Nanobody mutations against PglD

The target was a bacterial PglD N-terminal domain-containing protein: MNKINIVICGISDAAEIFYLATIESGLIVAGVVDDSMAGKKWLNFPVNEVASLKDNTKYDFIIIGDIDNCYELAKQLSDLSISDDMYQVCTGLTD

The starting nanobody, numbered sequentially along its chain rather than by an antibody scheme, was: DVQLVESGGGLVQPGGSLRLSCAASESIKGVNPLAWYRQGPGEQRELVAVIYKSGKINYADSVKGRFTISRDNAKNMVYLLMSNLRPEDTAVYYCNRAVLGPWGQGTQVTVSS

This is the structural model for those sequences.
Amino acid sequence: MNKINIVICGISDAAEIFYLATIESGLIVAGVVDDSMAGKKWLNFPVNEVASLKDNTKYDFIIIGDIDNCYELAKQLSDLSISDDMYQVCTGLTD
Amino acid sequence: DVQLVESGGGLVQPGGSLRLSCAASESIKGVNPLAWYRQGPGEQRELVAVIYKSGKINYADSVKGRFTISRDNAKNMVYLLMSNLRPEDTAVYYCNRAVLGPWGQGTQVTVSS
């Protein structure tokens, strides 16, 4: 079975819901990144800086877990030259 | 608040084909990714296919070469064309925005001789 590896970017209450939905769907949470929590643990995952995604490409999609700050996080990912195919901007739709 | 509704399931003989549809209540232009999942009797839901806004596609190994995912942004539709169906493809099929939205009721596919 070919599984999709997910990184959760940005920690919030929504991030926990996305984590649970991910594991219930048989997907793999390959990492968690959040600059304010870097160096700590979240749901038993070590939390790394967002910039670490530039050096580690062992993931297929990034879920932005902090919905309230998703444009800022999307900008961070773009500034790291991470393809916009790898994540969903908050609305996902043109306003 | 995007609602996705699955349809197109049915009873089919082994070797047959079906096209599943996923109708969105709002525009899917820019929605990324869109995916089909399935859940067989007594099994966990598993990823079948994913399509990204760039057109990149990933398939589960068990369906690769037999299933085709596509999207039609003008019609707000996602499709799963299933060919050369096998009894092990029997499942309820669901579509979702990766795992970001609520799960719908799904559409039953039964492959039986």

All structures and binding effects described here were computed, and none was measured.

Step 1. K29F + G30L + K53Y, in CDR1 and CDR2, gave a poorer predicted binder than the starting design. Neither sequence could be placed reliably on the target, so no contacts explained the difference. The start remained the baseline.

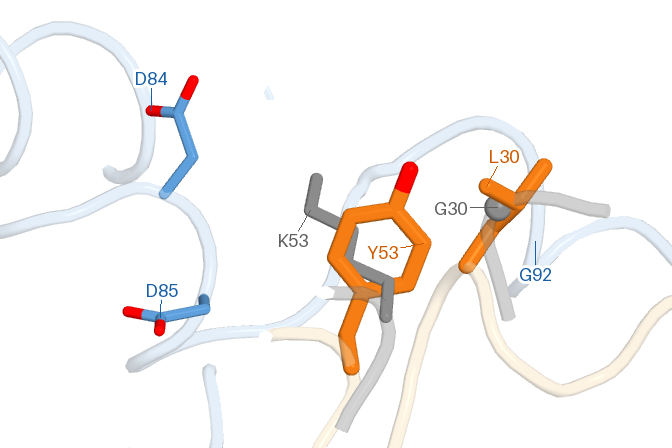
K53Y and G30L near target Asp84, Asp85 and Gly92, with old side chains in gray, new ones in orange and target residues in blue. Here and below, any dashes link polar atoms that lie close in one sampled model; a bond that most other predictions lack is treated as absent in the text.

Step 2. With K56R in CDR2, predicted affinity rose sharply. A well-defined complex appeared, in which Arg56 formed a salt bridge with target Asp85 and a hydrogen bond to the backbone of target Asp60. Lysine carries the same charge, so the gain probably came from arginine's longer reach and additional hydrogen-bond donors. This became the baseline.

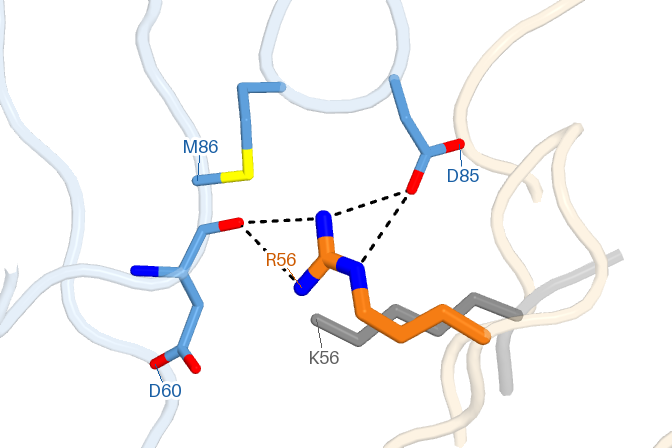
K56R with target Asp60, Asp85 and Met86.

Step 3. Y52R + V99L left predicted affinity about level. In CDR2, Tyr52 had rested against target Phe61; Arg52 instead leaned on target Asp85 and bonded to the Asp60 and Asp85 backbones, while binder Arg56 lost its Asp60 bond. In CDR3, residue 99 exchanged target Ala21 and Thr22 for Leu27. Gains and losses may have cancelled, and the baseline stayed.

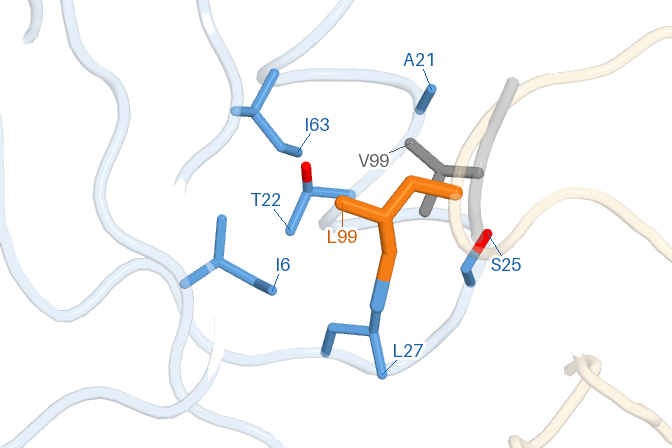
V99L with target Ala21, Thr22, Leu27 and Ile63.

Step 4. P33S + K53R was computed to be strongly unfavorable and was dropped. Pro33 in CDR1 had lain against target Phe61, while Lys53 in CDR2 had paired with the charge of target Asp84. The variant had no dependable binding mode. Arginine kept the charge, so losing proline was a plausible cause, though the two were not separated.

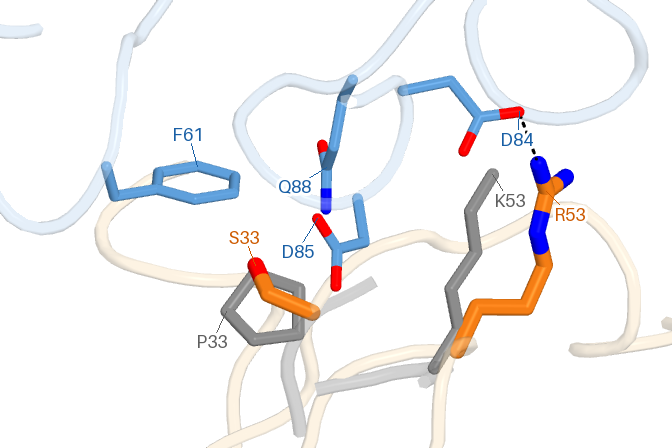
K53R and P33S with target Phe61, Asp84, Asp85 and Gln88.

Step 5. Y59T in CDR2 made no appreciable difference to predicted affinity. Neither tyrosine nor threonine stayed in contact with the target, which suggested that the ring contributed little. The baseline was unchanged.

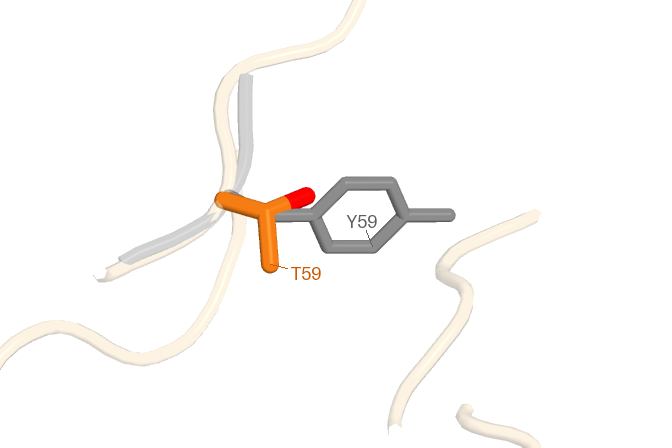
Y59T, with no target residue close enough to be drawn.

Step 6. Y52F + A98I + V99L was computed to be roughly neutral. Phe52 met target Phe61 as tyrosine had, suggesting that the hydroxyl was dispensable. In CDR3, Ile98 reached target Leu27, and Leu99 moved from target Ala21 and Thr22 to Ile63. Binder Leu47 lost Leu27, although other contacts formed with target Asn2, Ile4 and Gln88. The rearrangement was not kept.

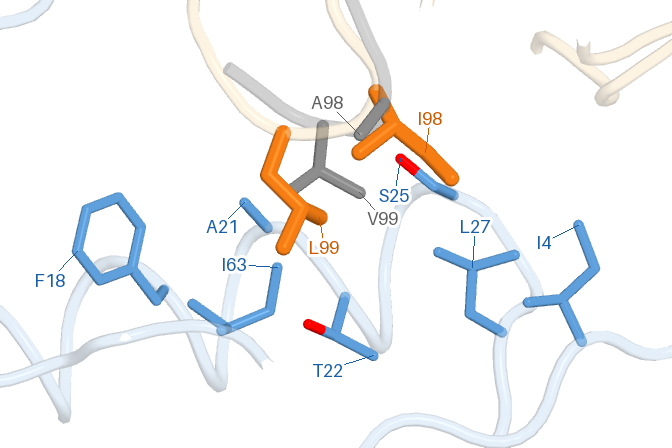
V99L and A98I with target Ala21, Thr22, Leu27 and Ile63.

Step 7. P33T + R97Y produced a much poorer predicted binder and was discarded. Arg97 in CDR3 had only grazed target Thr91 and Gly92, whereas Pro33 had sat against target Phe61. As in step 4, a polar replacement for proline accompanied the loss of a defined complex, but Tyr97 could also have contributed.

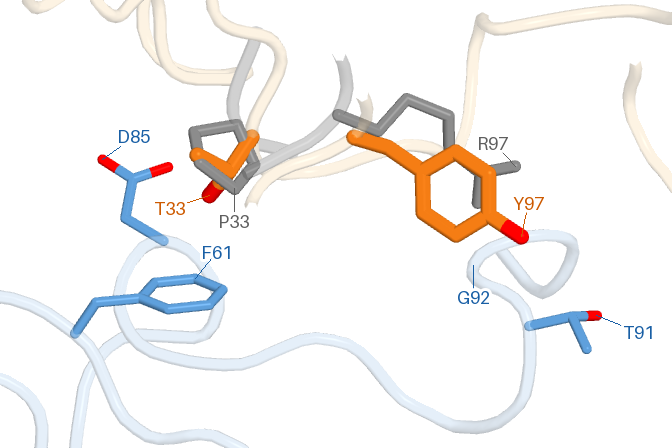
P33T and R97Y with target Phe61, Thr91 and Gly92.

Step 8. With P33L alone, predicted affinity fell steeply. Leucine is nonpolar and might have replaced proline against target Phe61, yet the model no longer settled on a binding mode. Proline's compact ring, or its restraint of the CDR1 backbone, probably mattered more than hydrophobicity. Pro33 was retained.

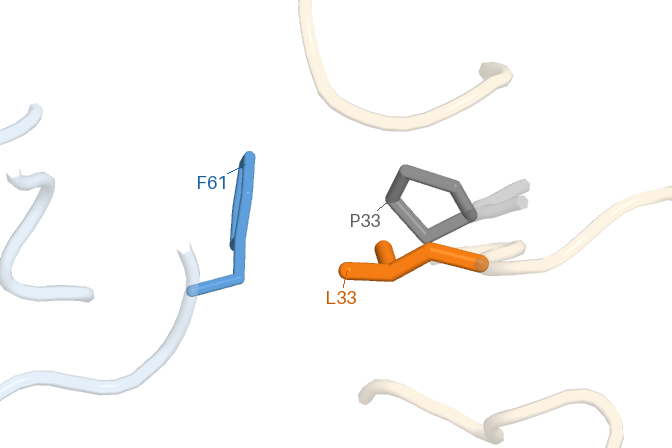
P33L with target Phe61.

Step 9. N32Q + K53N + R56H was computed to be highly unfavorable. Asn32 in CDR1 had hydrogen-bonded to the backbones of target Asp85 and Tyr87, while Lys53 and Arg56 had formed salt bridges with target Asp84 and Asp85, respectively. Lengthening the amide and removing both dependable positive charges left no reliable complex. The individual costs were unresolved, and the baseline held.

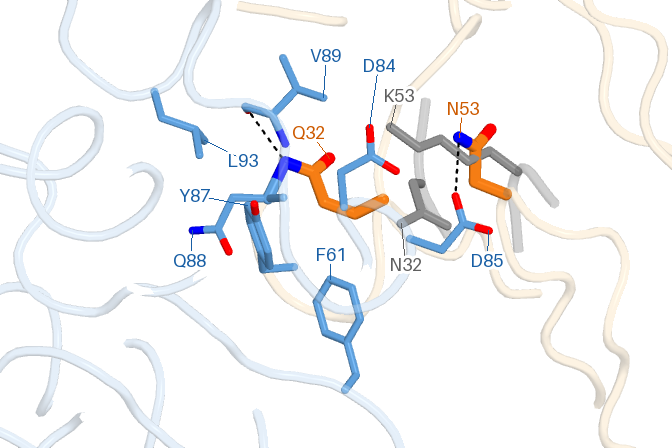
N32Q and K53N with target Asp84, Asp85, Tyr87 and Gln88.

Step 10. N32F made the nanobody a far poorer predicted binder. Asn32 had used its amide to bond to the target backbone at Asp85 and Tyr87, and its own backbone to bond to Gln88. The variant could not be positioned with confidence, probably because a bulky ring without hydrogen-bonding groups did not suit this polar spot. Asn32 stayed.

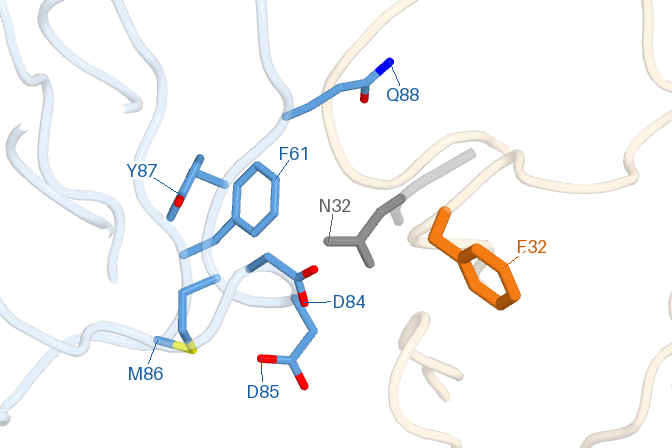
N32F with target Phe61, Asp85, Tyr87 and Gln88.

Step 11. S54R + Y59F + L100Y raised predicted affinity substantially. In CDR2, Arg54 gave up serine's side-chain bond to target Asp85, kept the backbone bond and added a salt bridge with target Asp84. In CDR3, Leu100 had touched target Phe18 and Gly92; the broader Tyr100 covered Phe18, Phe61, Gln88 and Thr91. Phe59 merely brushed target Asn2, and binder Arg97 gained a bond to the target Thr91 backbone. Added charge pairing and aromatic packing were both plausible contributors. All three mutations entered the baseline.

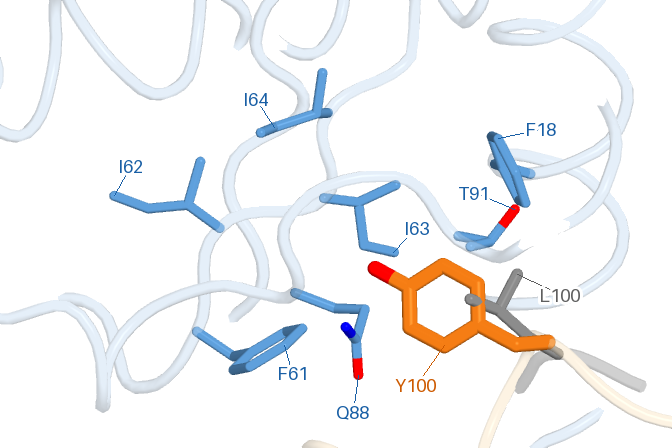
L100Y with target Phe18, Phe61, Gln88 and Thr91.

Step 12. After Y52N + R56Y + R97S, predicted affinity fell a long way, and no convincing complex remained. The mutations removed the ring lying against target Phe61, the arginine that held target Asp60, Asp85 and Met86, and the side chain bonded to the target Thr91 backbone. Step 2 made Arg56 a likely part of the loss. None was carried forward.

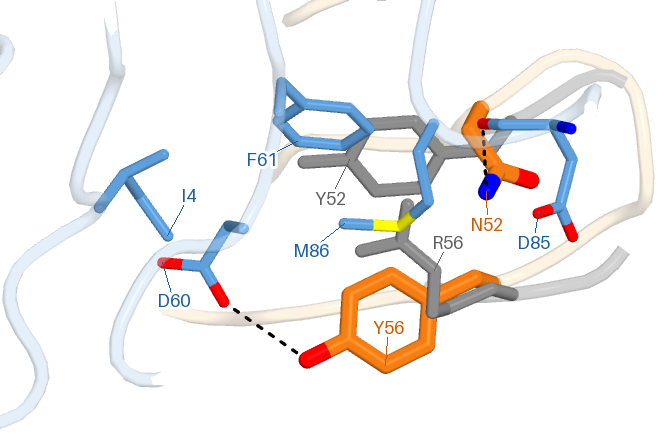
Y52N and R56Y with target Asp60, Phe61, Asp85 and Met86.

Step 13. Y52W + V99E was a much poorer predicted binder and was set aside. Tyr52 had contacted target Phe61, and Val99 had nestled among target Ala21, Thr22 and Ile63. No stable placement was found for the variant. Burying a carboxylate in that largely nonpolar patch would be costly, though the larger tryptophan may also have fitted badly.

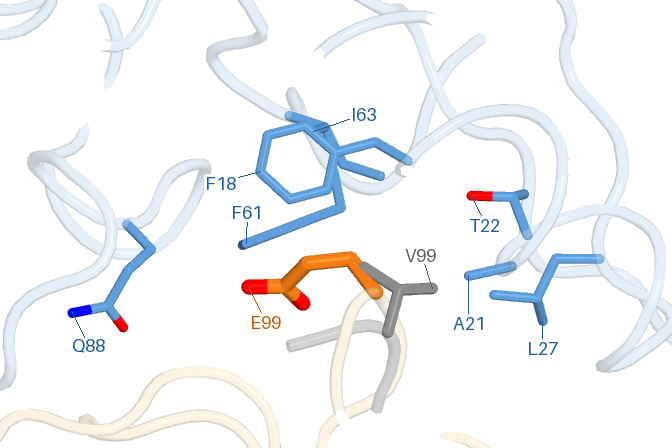
V99E with target Ala21, Thr22 and Ile63.

Step 14. N32S + K53S + R56E was computed to be unfavorable. Both serines hydrogen-bonded to target Asp85, but the bond to the target Tyr87 backbone and the salt bridges from binder residues 53 and 56 were gone. Glu56 made no lasting contact, perhaps repelled by the aspartates. The nanobody shifted, drawing its residues 32, 52 and 100 off target Phe61 and bringing framework Gln44 and Arg45 to target residues 23 to 25. The baseline was kept.

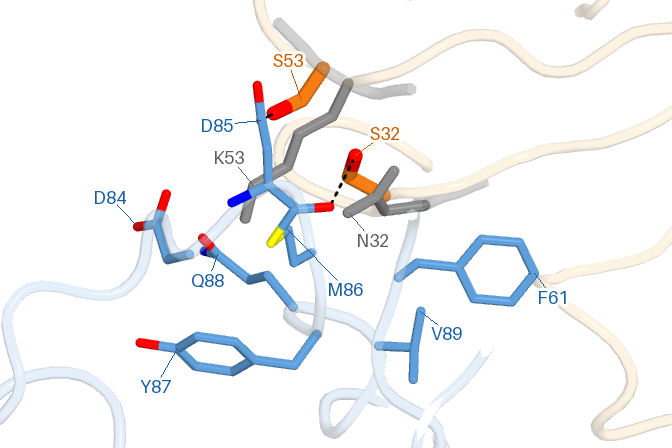
N32S and K53S with target Phe61, Asp84, Asp85 and Tyr87.

Step 15. Y100R lowered predicted affinity severely. Tyrosine had spanned target Phe18, Phe61, Gln88 and Thr91, whereas arginine only skimmed target Ser25. Binder Arg97 also lost its Thr91 bond, and Val99 lost target Ala21. Since leucine had been accommodated earlier, the site appeared to need a large, uncharged packing surface. Tyr100 remained.

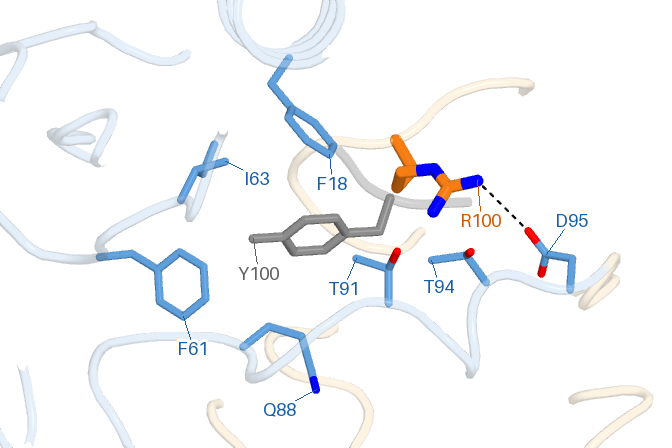
Y100R with target Phe18, Phe61, Gln88 and Thr91.

Step 16. G30N + F59T yielded a better predicted binder. In CDR1, Gly30 had scarcely reached target Gln88, but Asn30 bonded to it through its own backbone. Residue 59 stayed peripheral, now just touching target Met1. Binder Asn32 gained a bond to the target Asp84 backbone as Lys53 lost one. A better-seated CDR1 was a possible explanation, given the neutral result for Thr59 in step 5, but Asn30 was not tested alone. Both mutations joined the baseline.

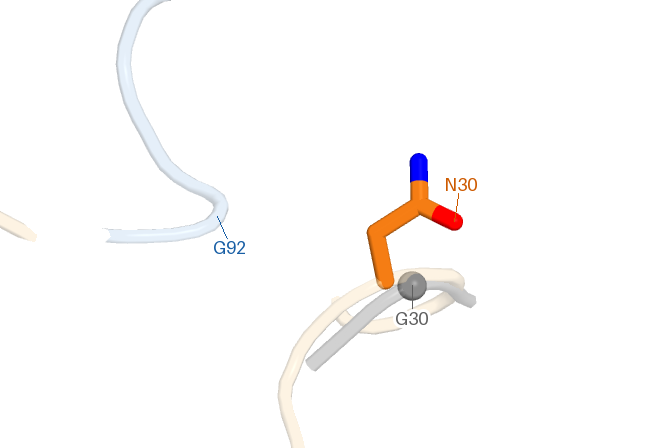
G30N with target Gly92.

Step 17. With V31W + V99L, predicted affinity fell markedly. Val31 in CDR1 had lightly touched target Gln88, Gly92 and Leu93; tryptophan, despite its size, only grazed Gln88. Leu99 kept target Thr22 and Ile63 but traded Phe18 and Ala21 for Leu27. Binder Val2 lost target Leu93, and Asn32 and Arg97 lost their bonds to the target Asp84 and Thr91 backbones. The added bulk may have unseated the loops, and the baseline stood.

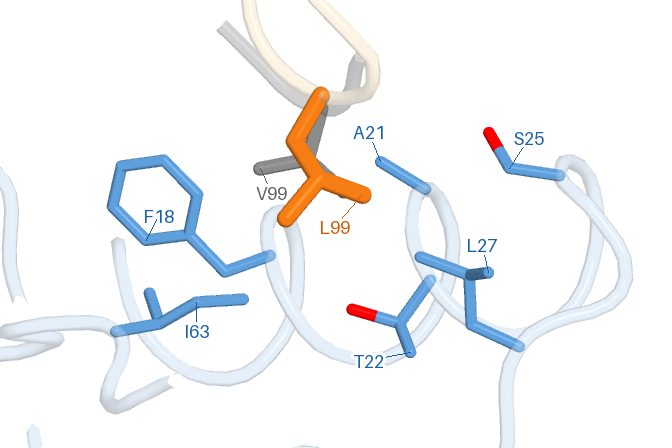
V99L with target Phe18, Ala21, Thr22, Leu27 and Ile63.

Step 18. P33L + V99L was computed to be very unfavorable and was not adopted. Leu33 did contact target Phe61, but neighboring Asn32 lost its bonds to the target Asp84 and Asp85 backbones, consistent with proline shaping CDR1. Leu99 again lost target Phe18 and Ala21. New bonds from binder Tyr37 and Ala98 to target Ser25 apparently did not compensate.

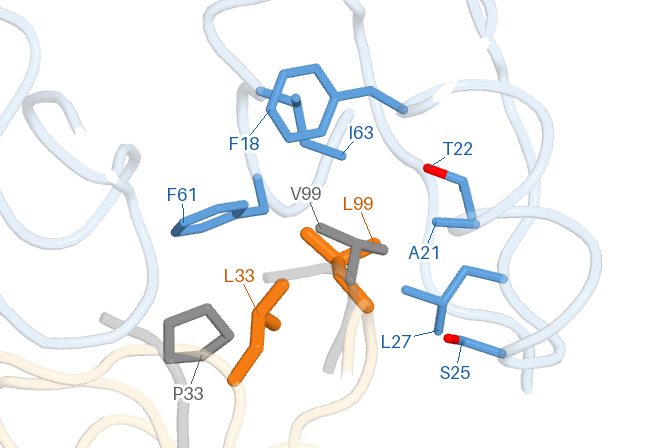
V99L and P33L with target Phe18, Ala21, Thr22, Phe61 and Ile63.

Step 19. V31W + P33L + R54Y gave a far poorer predicted binder. Tyr54 replaced the salt bridge to target Asp84 with a hydrogen bond, Trp31 again made little contact, and Leu33 stayed against target Phe61. Binder Asn32 and Lys53 both lost hydrogen bonds to target Asp85. Weaker charge pairing and a disturbed CDR1 could each have contributed, and the baseline was retained.

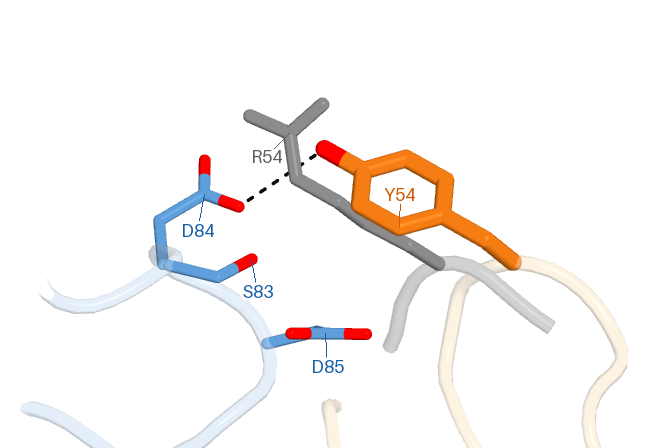
R54Y with target Ser83, Asp84 and Asp85.

The best design was the baseline from step 16, a far better predicted binder than the start, with a confidently modelled interface. It carried G30N + S54R + K56R + Y59T + L100Y: DVQLVESGGGLVQPGGSLRLSCAASESIKNVNPLAWYRQGPGEQRELVAVIYKRGRINTADSVKGRFTISRDNAKNMVYLLMSNLRPEDTAVYYCNRAVYGPWGQGTQVTVSS

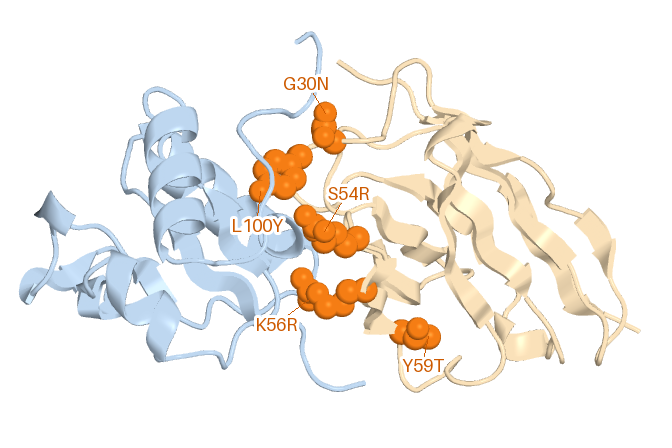
The final complex, with the target in pale blue, the binder in pale orange and side chains that differ from the start as orange spheres.

The predictions favored positive charge in CDR2 facing the target's helical Asp84 and Asp85. Binder Lys53 and Arg54 paired with Asp84, and Arg56, clearly preferred over lysine, linked Asp85 to the Asp60 backbone. Beside these, a small polar side chain at binder position 32, best asparagine among those tried, bonded to the target backbone, while the Asn30 backbone engaged target Gln88.

They also favored close nonpolar packing around target Phe61 and the helix bearing Phe18, Ala21 and Thr22. This came from binder Pro33, a tyrosine or phenylalanine at 52, a compact valine at 99 and a broad aromatic at 100. Leu99 was tolerated in early combinations but appeared only in much poorer predicted binders later. Position 59 seemed permissive.

The predictions argued most directly against replacing Pro33, placing a bulky ring at 32 or putting arginine at 100. On evidence from combined mutations, they also disfavored tryptophan at 31, an acid at 99, and stripping the positive charges from CDR2.